Scientist: The site on this ester cyclase, from Micromonosporaceae, poses a mixed chemical problem. Leucines that want to be buried sit on helices among lysines, arginines and glutamates that want a partner or water, and loops line the edge. How can one small nanobody satisfy both kinds of surface? Here are the sequences.
Target, ester cyclase: MNVNELRKLNTHFFDEVFRRRNVDAIDELLSDDFVEHTPAPGQDTGKQGAKEFIGQALAAFPDMDVEIEHEIAEGDTVATVVRFTGTHQGEFAGVPATGRKVSVYFIDVTRYRDGLCTEHWGLPDIGNLMVQLGAAPGGPR
Starting nanobody: DVQLQASGGGSVQAGGSLRLSCVASQNILDFFLMGWYRQVPGSQRERVALIIIDLTHYAGSVEGRFTISRDNAKNSIYLQMNNLKPEDSAVYYCRAASRGAYWGQGTQVTVSS

Predicted starting complex, target first:
Amino acid sequence: MNVNELRKLNTHFFDEVFRRRNVDAIDELLSDDFVEHTPAPGQDTGKQGAKEFIGQALAAFPDMDVEIEHEIAEGDTVATVVRFTGTHQGEFAGVPATGRKVSVYFIDVTRYRDGLCTEHWGLPDIGNLMVQLGAAPGGPR
Amino acid sequence: DVQLQASGGGSVQAGGSLRLSCVASQNILDFFLMGWYRQVPGSQRERVALIIIDLTHYAGSVEGRFTISRDNAKNSIYLQMNNLKPEDSAVYYCRAASRGAYWGQGTQVTVSS
């Protein structure tokens, strides 16, 4: 599989799952032996865990949109700089709905085998998200 | 509602060929995934050949012997199976996915040694 094919699969994943909110597409687009290397607390590392986590994120941000700003593909791997936007209307990351609008980056790295996603590393800018939600860690001044 | 109709199974001697067909009730360009799975009794269905977007891939056990193709005008996909082996005997199912995911009815393939 060449780099252009990897980029096509990666772009489709964001379009289908996030923009079209088709969480069930994960059953088809991730391999049965899929591994999440950076699970959220309590997230199972298989594809069921990915499906549950993404479903929770989409429910918490019903107007969620994602924009690929940069995409780098090499070998069997795609790295993506994604801008996530939405309005916080449900519980997420232990924070009850705030009604606040957010715009944050996350870095997404995905390995492919046989046309399917087999491994994932995700690194959301969680510190900036918590500041935007008004939930940043407090402390003595 | 999407319907998938699989056909073309049958009995054949080892080394023989079969061609499976799957006809969709809607435009197959609407699916991001179409393909073929197979199942022997007591096992899970396994992927045989997939078209994802416009990219094809095959299970290692069938690569070089099986070819998936599509005919958009007939809303159909095909599985050409050459050099068949007894271990290819299974019920073959077509699969399509878009907003929903759908299975066709199975078609039995039996390969005699």

Colleague: Let's number residues sequentially along each chain. Everything we discuss, the structures as well as the outcomes, is computed, and no assay stands behind it. In the starting model, the binder's first loop sets Phe32 against the target's His12, Glu16, Ala25, Glu28 and Leu29. The second loop lays Ile52, Ile53 and Leu55 around target Leu9, while Asp54 pairs with target Lys8. In the third loop, Arg95 pairs with target Glu28, and Ser98 and Arg99 reach target Asn22 and Arg20. That is our first template.

Scientist: Take histidine in place of Leu33, in the first loop, with leucine in place of Arg99, in the third. Does this mutant reduce binding to the target?

Colleague: Yes, it is predicted to reduce it, and by a large margin, so the template stays. Leu33 packs on target Glu28, and Arg99 packs on Arg20 and Asn22 while its side chain hydrogen-bonds to the backbone of Arg20. The mutant's pose is too uncertain to read new contacts. One likely factor is that leucine cannot make Arg99's hydrogen bond, but the two changes aren't separated.

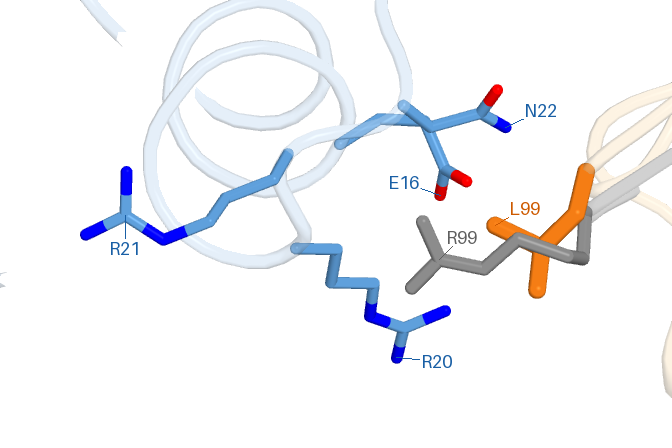
Leucine in place of binder Arg99, laid onto the earlier design's pose, near target Glu16, Arg20, Arg21 and Asn22 (old side chain gray, new one orange, target residues blue). The close-ups each come from a single predicted structure, whose polar contacts are dashed; only those that persist from model to model count as bonds in the text.

Scientist: Now valine in place of Asp54 and lysine in place of Arg95. Could you give me your best estimate of whether that strengthens, weakens or preserves binding?

Colleague: Weakens, by this estimate, and strongly. The template is unchanged. It has two salt bridges here, Asp54 with target Lys8 and Arg95 with target Glu28. Again the model gives no trustworthy pose. Valine carries no charge, so it cannot pair with Lys8, whereas lysine keeps the positive charge at 95. That makes valine the likelier culprit, though only by inference.

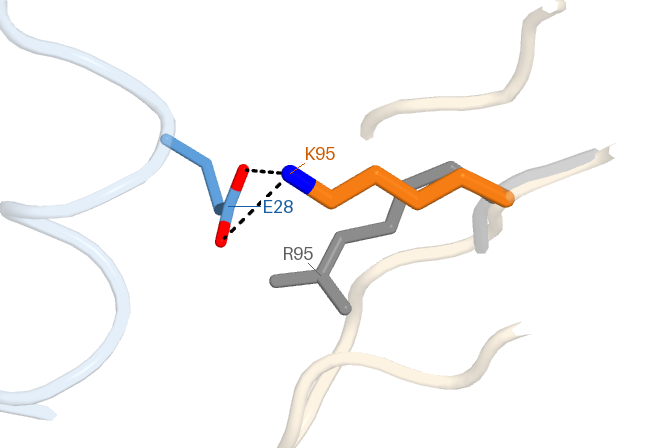
Lysine in place of binder Arg95, near target Glu28.

Scientist: Next, tyrosine in place of Phe32 and glycine in place of Tyr58, at the end of the second loop. Does this mutant still hold onto the target as well as before?

Colleague: Yes, and far better, according to the prediction. It becomes the template. Tyr32 touches the same five target residues as Phe32 did. Tyr58 has no steady contact with the target, and Gly58 only grazes Asp114. The contacts therefore don't explain so large a gain, and neither change can claim it alone.

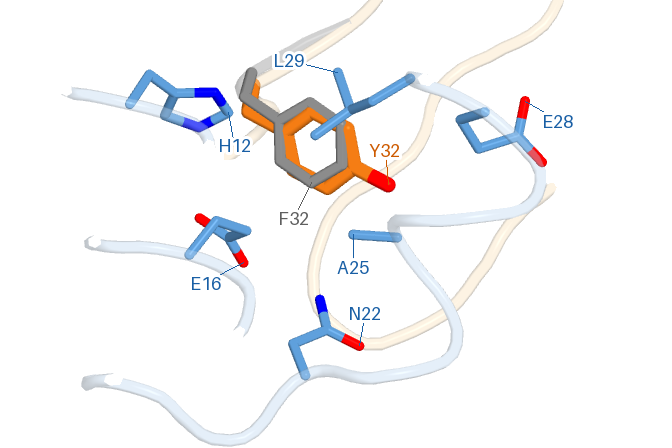
Tyrosine in place of binder Phe32, near target His12, Glu16, Asn22, Ala25, Glu28 and Leu29.

Scientist: What about phenylalanine in place of Tyr32, keeping Gly58, together with aspartate in place of Ser98 in the third loop? Does this mutant bind less or more avidly than the template?

Colleague: Less avidly, the model predicts, so the template stays. Nothing in the listed contacts says why. Phe32 covers the same residues as Tyr32, and position 98 keeps its hydrogen bond to target Asn22, which comes from the binder's backbone and so survives a new side chain. The added negative charge may be unwelcome, but that is a guess.

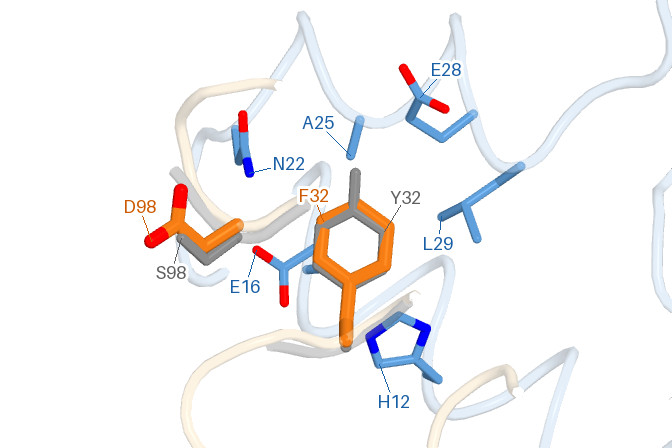
Phenylalanine in place of binder Tyr32 and aspartate in place of Ser98, near target His12, Glu16, Asn22, Ala25, Glu28 and Leu29.

Scientist: Consider valine in place of Leu33 and glycine in place of Ala97. Can this mutant be regarded as beneficial for engagement of the target?

Colleague: No, it is predicted to be strongly detrimental, and the template stands. Val33 does pack on target Glu28, which Leu33 only grazes in this template. But Ala97 also packs on Glu28, and Gly97 loses that contact. Further off, Arg47 lets go of target Leu116 and Leu55 of Lys8. Glycine has no side chain to pack with, which probably contributes.

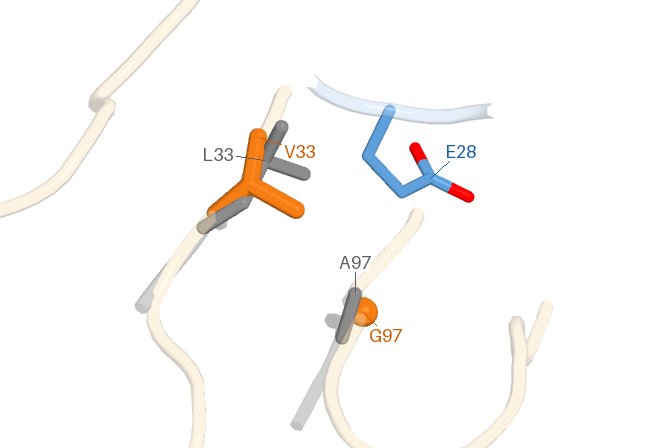
Valine in place of binder Leu33 and glycine in place of Ala97, near target Glu28.

Scientist: Try phenylalanine in place of Tyr32 again, now with phenylalanine in place of His57 in the second loop. Does it reduce binding?

Colleague: No, it is predicted to increase it, and this mutant becomes the template. Phe32 again keeps all of Tyr32's contacts. His57 packs on target Met1, Asp114 and Gly115, and Phe57 holds those and adds Leu9. A greasy ring beside Met1 and Leu9 is a plausible source of the gain, though the changes come as a pair.

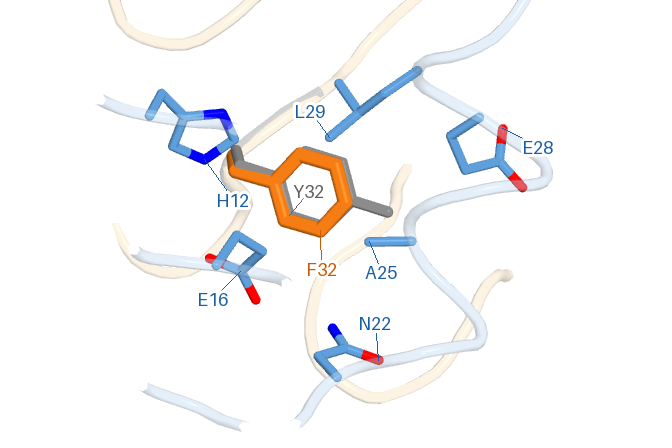
Phenylalanine in place of binder Tyr32, near target His12, Glu16, Asn22, Ala25, Glu28 and Leu29.

Scientist: Then phenylalanine in place of Leu55 and lysine in place of Arg95. Does that strengthen, weaken or preserve binding, at your best estimate?

Colleague: Preserves it, by this estimate, so the template isn't replaced. Phe55 still packs on target Glu5, Lys8 and Leu9, and Lys95 still pairs with Glu28, as its like charge would suggest. Nearby, Ile53 swaps Lys8 for Leu9, and Asp54 loses its salt bridge with Lys8. So lysine at 95 is tolerated here, which adds to the suspicion about Val54 earlier.

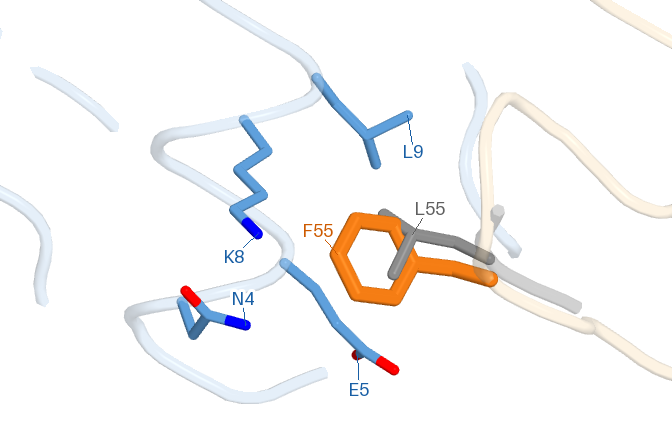
Phenylalanine in place of binder Leu55, near target Asn4, Glu5, Lys8 and Leu9.

Scientist: Leucine in place of Phe57, and alanine in place of Gly58. Does this mutant hold on as well as the template?

Colleague: No, it is expected to hold on far less well, and the template remains. Leu57 keeps Met1, Asp114 and Gly115 but loses Leu9, and Ala58 loses the faint touch on Asp114. Leu50 also leaves target Leu116, and Ile52 leaves Gly115. Leucine lacks the broad ring of phenylalanine, which may be part of the loss.

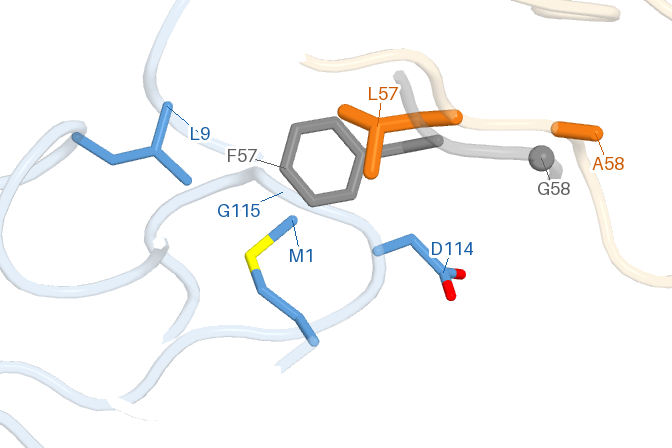
Leucine in place of binder Phe57 and alanine in place of Gly58, near target Met1, Leu9, Asp114 and Gly115.

Scientist: Now two charges: lysine in place of Phe32 and aspartate in place of Ile53. Does the mutant bind less or more avidly?

Colleague: Far less avidly, by prediction, and the template stays. Phe32 has its five-residue patch, and Ile53 packs on target Lys8 and His12. No reliable pose emerges for the mutant. Both changes put a charge where a greasy side chain was packed, which is a likely reason.

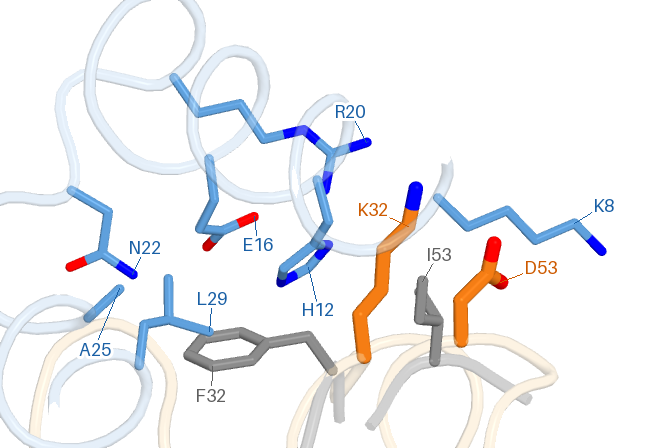
Lysine in place of binder Phe32 and aspartate in place of Ile53, near target Lys8, His12, Glu16, Arg20, Asn22, Ala25 and Leu29.

Scientist: A milder pair: leucine in place of Phe32 and glutamate in place of Asp54. Is it beneficial for engagement?

Colleague: No, it is predicted to be detrimental, again by a wide margin. The template holds its place. Glu54 keeps the salt bridge with target Lys8. Leu32 keeps Glu16, Ala25, Glu28 and Leu29 but loses His12, and the third loop loses two hydrogen bonds, from Ser98 to Asn22 and from Arg99 to Arg20. The missing aromatic ring at 32 is the likelier cause, by inference.

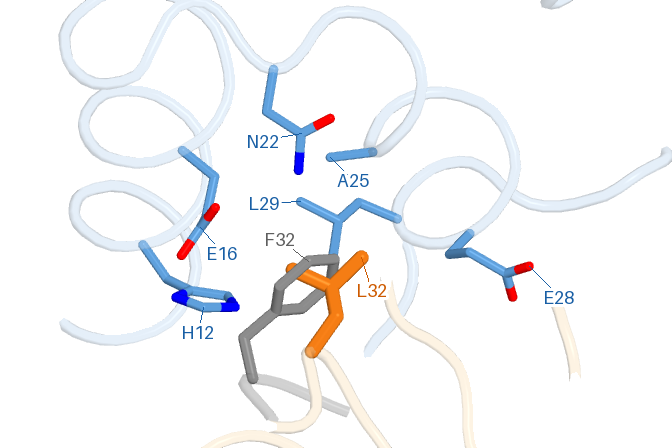
Leucine in place of binder Phe32, near target His12, Glu16, Asn22, Ala25, Glu28 and Leu29.

Scientist: What if tryptophan goes in place of both Leu50 and Asp54? Does that reduce binding?

Colleague: Yes, a large reduction is predicted, so the template is kept. Trp50 gains a hydrogen bond to the backbone of target Asp114 but gives up Leu116. Trp54 finds no steady contact, and having no negative charge, it cannot replace the salt bridge with Lys8. Arg47 gains a hydrogen bond to the backbone of Glu28, while Leu33, Ile52 and Leu55 each lose a contact. The gains don't seem to pay for the losses.

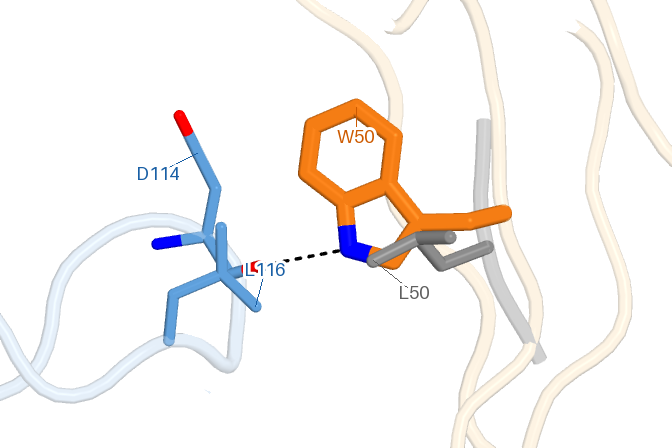
Tryptophan in place of binder Leu50, near target Asp114 and Leu116.

Scientist: Threonine in place of Leu55, with glutamate in place of Phe57. Strengthens, weakens or preserves, at your best estimate?

Colleague: Weakens, by this estimate, and severely. The template doesn't move. Leu55 packs on target Glu5, Lys8 and Leu9, and Phe57 on Met1, Leu9, Asp114 and Gly115. The mutant's pose can't be trusted. Both changes add polarity where greasy side chains meet Leu9, and Glu57 would also bring a negative charge near Asp114.

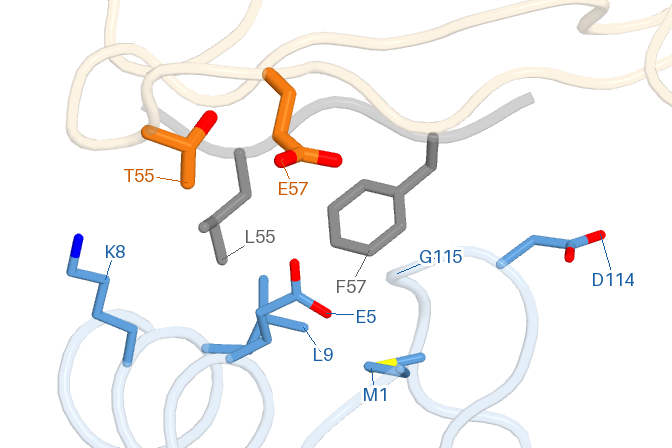
Glutamate in place of binder Phe57 and threonine in place of Leu55, laid onto the earlier design's pose, near target Met1, Glu5, Lys8, Leu9, Asp114 and Gly115.

Scientist: Lysine in place of Leu33 and histidine in place of Arg95. Does this one hold on as well as the template?

Colleague: Yes, and better, the model predicts, so it is the new template. Leu33 only packs on target Glu28. Lys33 packs there too, and adds a salt bridge and a hydrogen bond to Glu28's backbone. His95 trades Arg95's salt bridge for a hydrogen bond to the same glutamate. The positive charge has in effect moved from 95 to 33, which suits an acidic partner, but the pair can't be split.

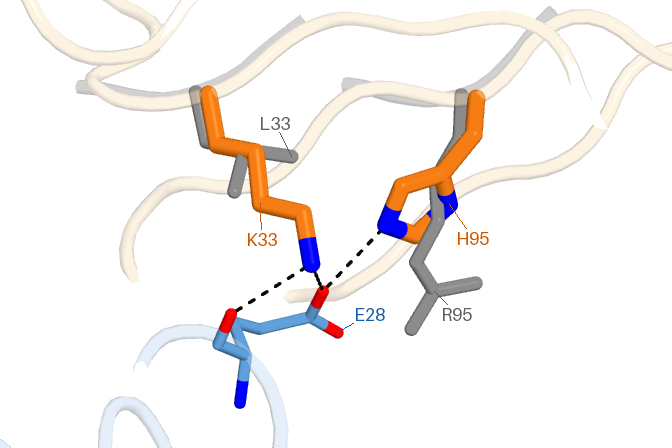
Lysine in place of binder Leu33 and histidine in place of Arg95, near target Glu28.

Scientist: On that template, tyrosine in place of Phe32 and serine in place of Arg99. Less or more avid?

Colleague: Equally avid, as far as the prediction can tell, and the template stays. Tyr32 matches Phe32 contact for contact. Ser99 loses the hydrogen bond to the backbone of target Arg20 and just brushes Asn22. Arg99's contacts thus look dispensable here, unless tyrosine is quietly compensating.

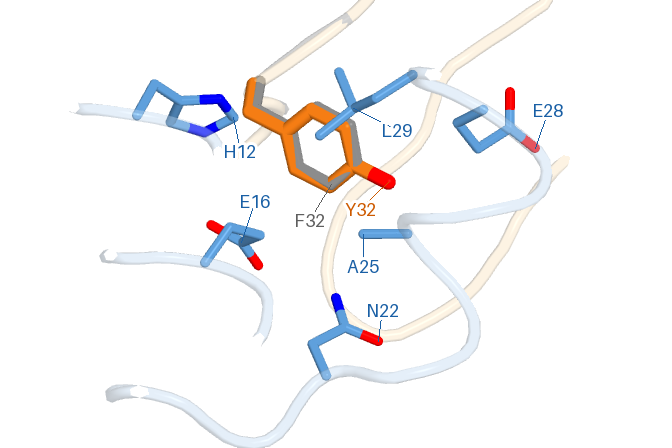
Tyrosine in place of binder Phe32, near target His12, Glu16, Asn22, Ala25, Glu28 and Leu29.

Scientist: Leucine in place of Ile53 and valine in place of Ala101, late in the third loop. Is that beneficial?

Colleague: No, it is predicted to be inconsequential, so the template is retained. Leu53 keeps target Lys8 and His12 but loses Leu9, while Val101 packs on Glu28, which Ala101 hardly meets. Both changes swap one greasy side chain for another, in keeping with a neutral result.

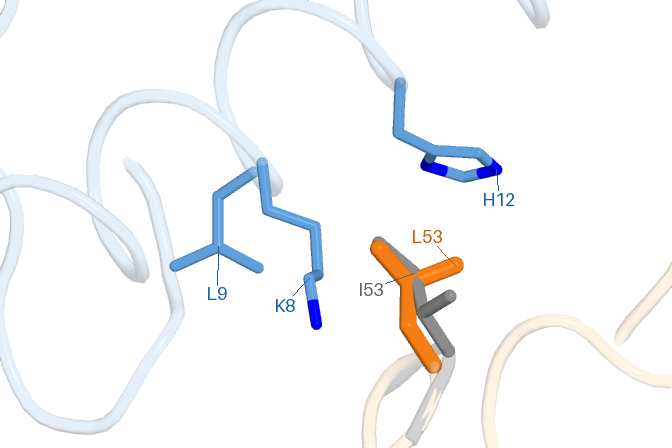
Leucine in place of binder Ile53, near target Lys8, Leu9 and His12.

Scientist: Serine in place of Ile52 and asparagine in place of Leu55. Does it reduce binding?

Colleague: Yes, by a large amount in the prediction, and the template survives. Ile52 packs on target Leu9 and Gly115, and Leu55 on Glu5, Lys8 and Leu9. No dependable pose is left to compare. Two polar side chains in place of two greasy ones around Leu9 probably cost much of the packing.

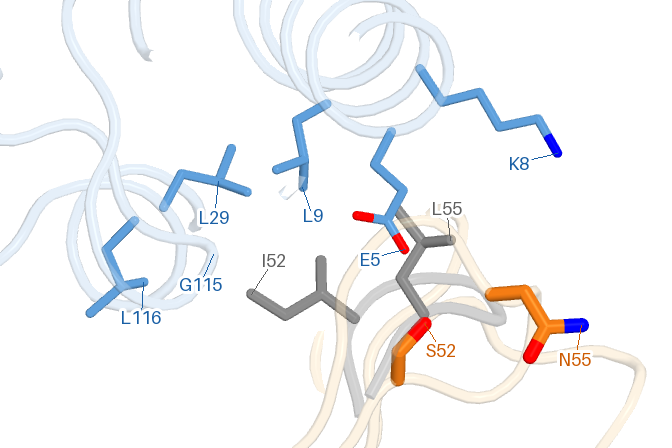
Asparagine in place of binder Leu55 and serine in place of Ile52, near target Glu5, Lys8, Leu9, Leu29, Gly115 and Leu116.

Scientist: Then methionine in place of Ile52 and leucine in place of Ile53. Your best estimate: stronger, weaker or preserved?

Colleague: Preserved, by this estimate, with the template unchanged. Met52 stays on target Leu9 and exchanges Gly115 for Leu29. Leu53 keeps Lys8, Leu9 and His12, though Leu55 loses Lys8. The new side chains are still greasy, which fits.

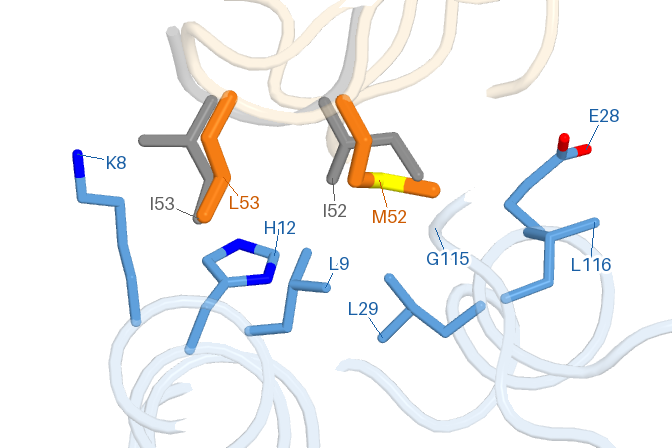
Methionine in place of binder Ile52 and leucine in place of Ile53, near target Lys8, Leu9, His12, Glu28, Leu29, Gly115 and Leu116.

Scientist: And phenylalanine in place of Leu50 with threonine in place of Ala97. Does it hold on as well?

Colleague: No, it is predicted to hold on less well, so the template stands. Phe50 still packs on target Leu116 and Thr97 on Glu28. The losses are beside them: Arg47 drops its salt bridge with Asp114 and its packing on Leu116, and Ile52 leaves Gly115. Both new side chains are bulkier, so crowding is possible.

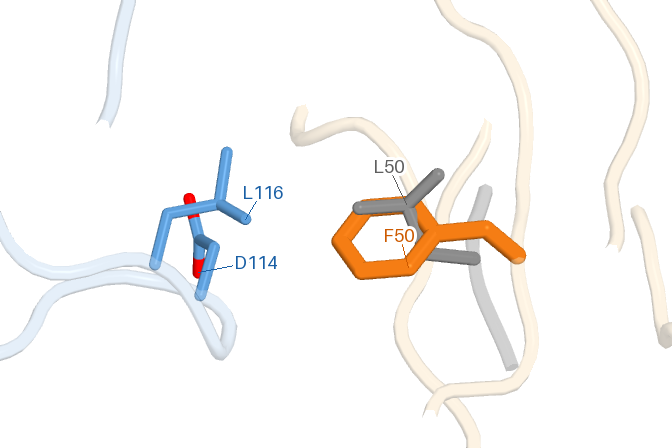
Phenylalanine in place of binder Leu50, near target Asp114 and Leu116.

Scientist: So which design ends up best?

Colleague: The one with Lys33, Phe57, Gly58 and His95, and with Phe32 as at the start. It is predicted to be far better than the starting nanobody.
Best design: DVQLQASGGGSVQAGGSLRLSCVASQNILDFFKMGWYRQVPGSQRERVALIIIDLTFGAGSVEGRFTISRDNAKNSIYLQMNNLKPEDSAVYYCHAASRGAYWGQGTQVTVSS

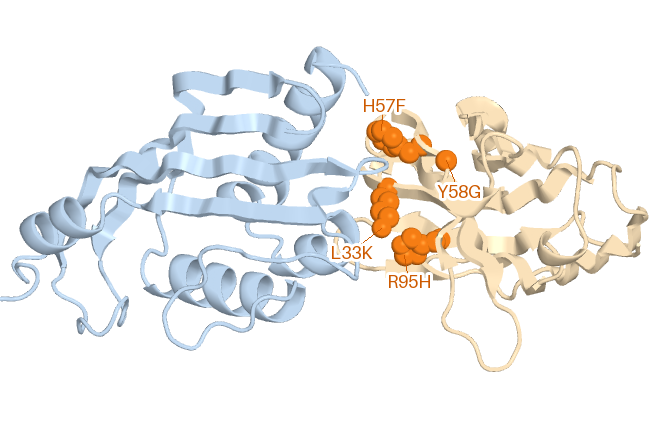
The whole final complex, target pale blue and binder pale orange, with the side chains that differ from the start as orange spheres.

Scientist: What does this target want from a binder, then?

Colleague: The predictions favor an aromatic ring at 32, where phenylalanine and tyrosine both serve, and leucine and lysine appear only in losing pairs. Target Glu28 favors a positive partner: Lys33 beside His95 does best, and arginine or lysine at 95 can also pair with it. Around target Leu9, keep 52, 53 and 55 greasy. Methionine, leucine and phenylalanine respectively are tolerated there, while mutants with polar or charged replacements fare badly.

Phenylalanine suits 57, next to Met1, and glycine at 58 arrives with a large gain, though neither is proven alone. Aspartate at 54 is the safer choice opposite Lys8, even though one mutant holds without that salt bridge. Leucine at 50 and alanine at 97 are best left alone, since every mutant altering them does worse, always with a second change present. Arg99 looks more negotiable, as serine is tolerated there. Above all, avoid polar or charged side chains in the greasy patches, and avoid giving up charge pairs without a replacement.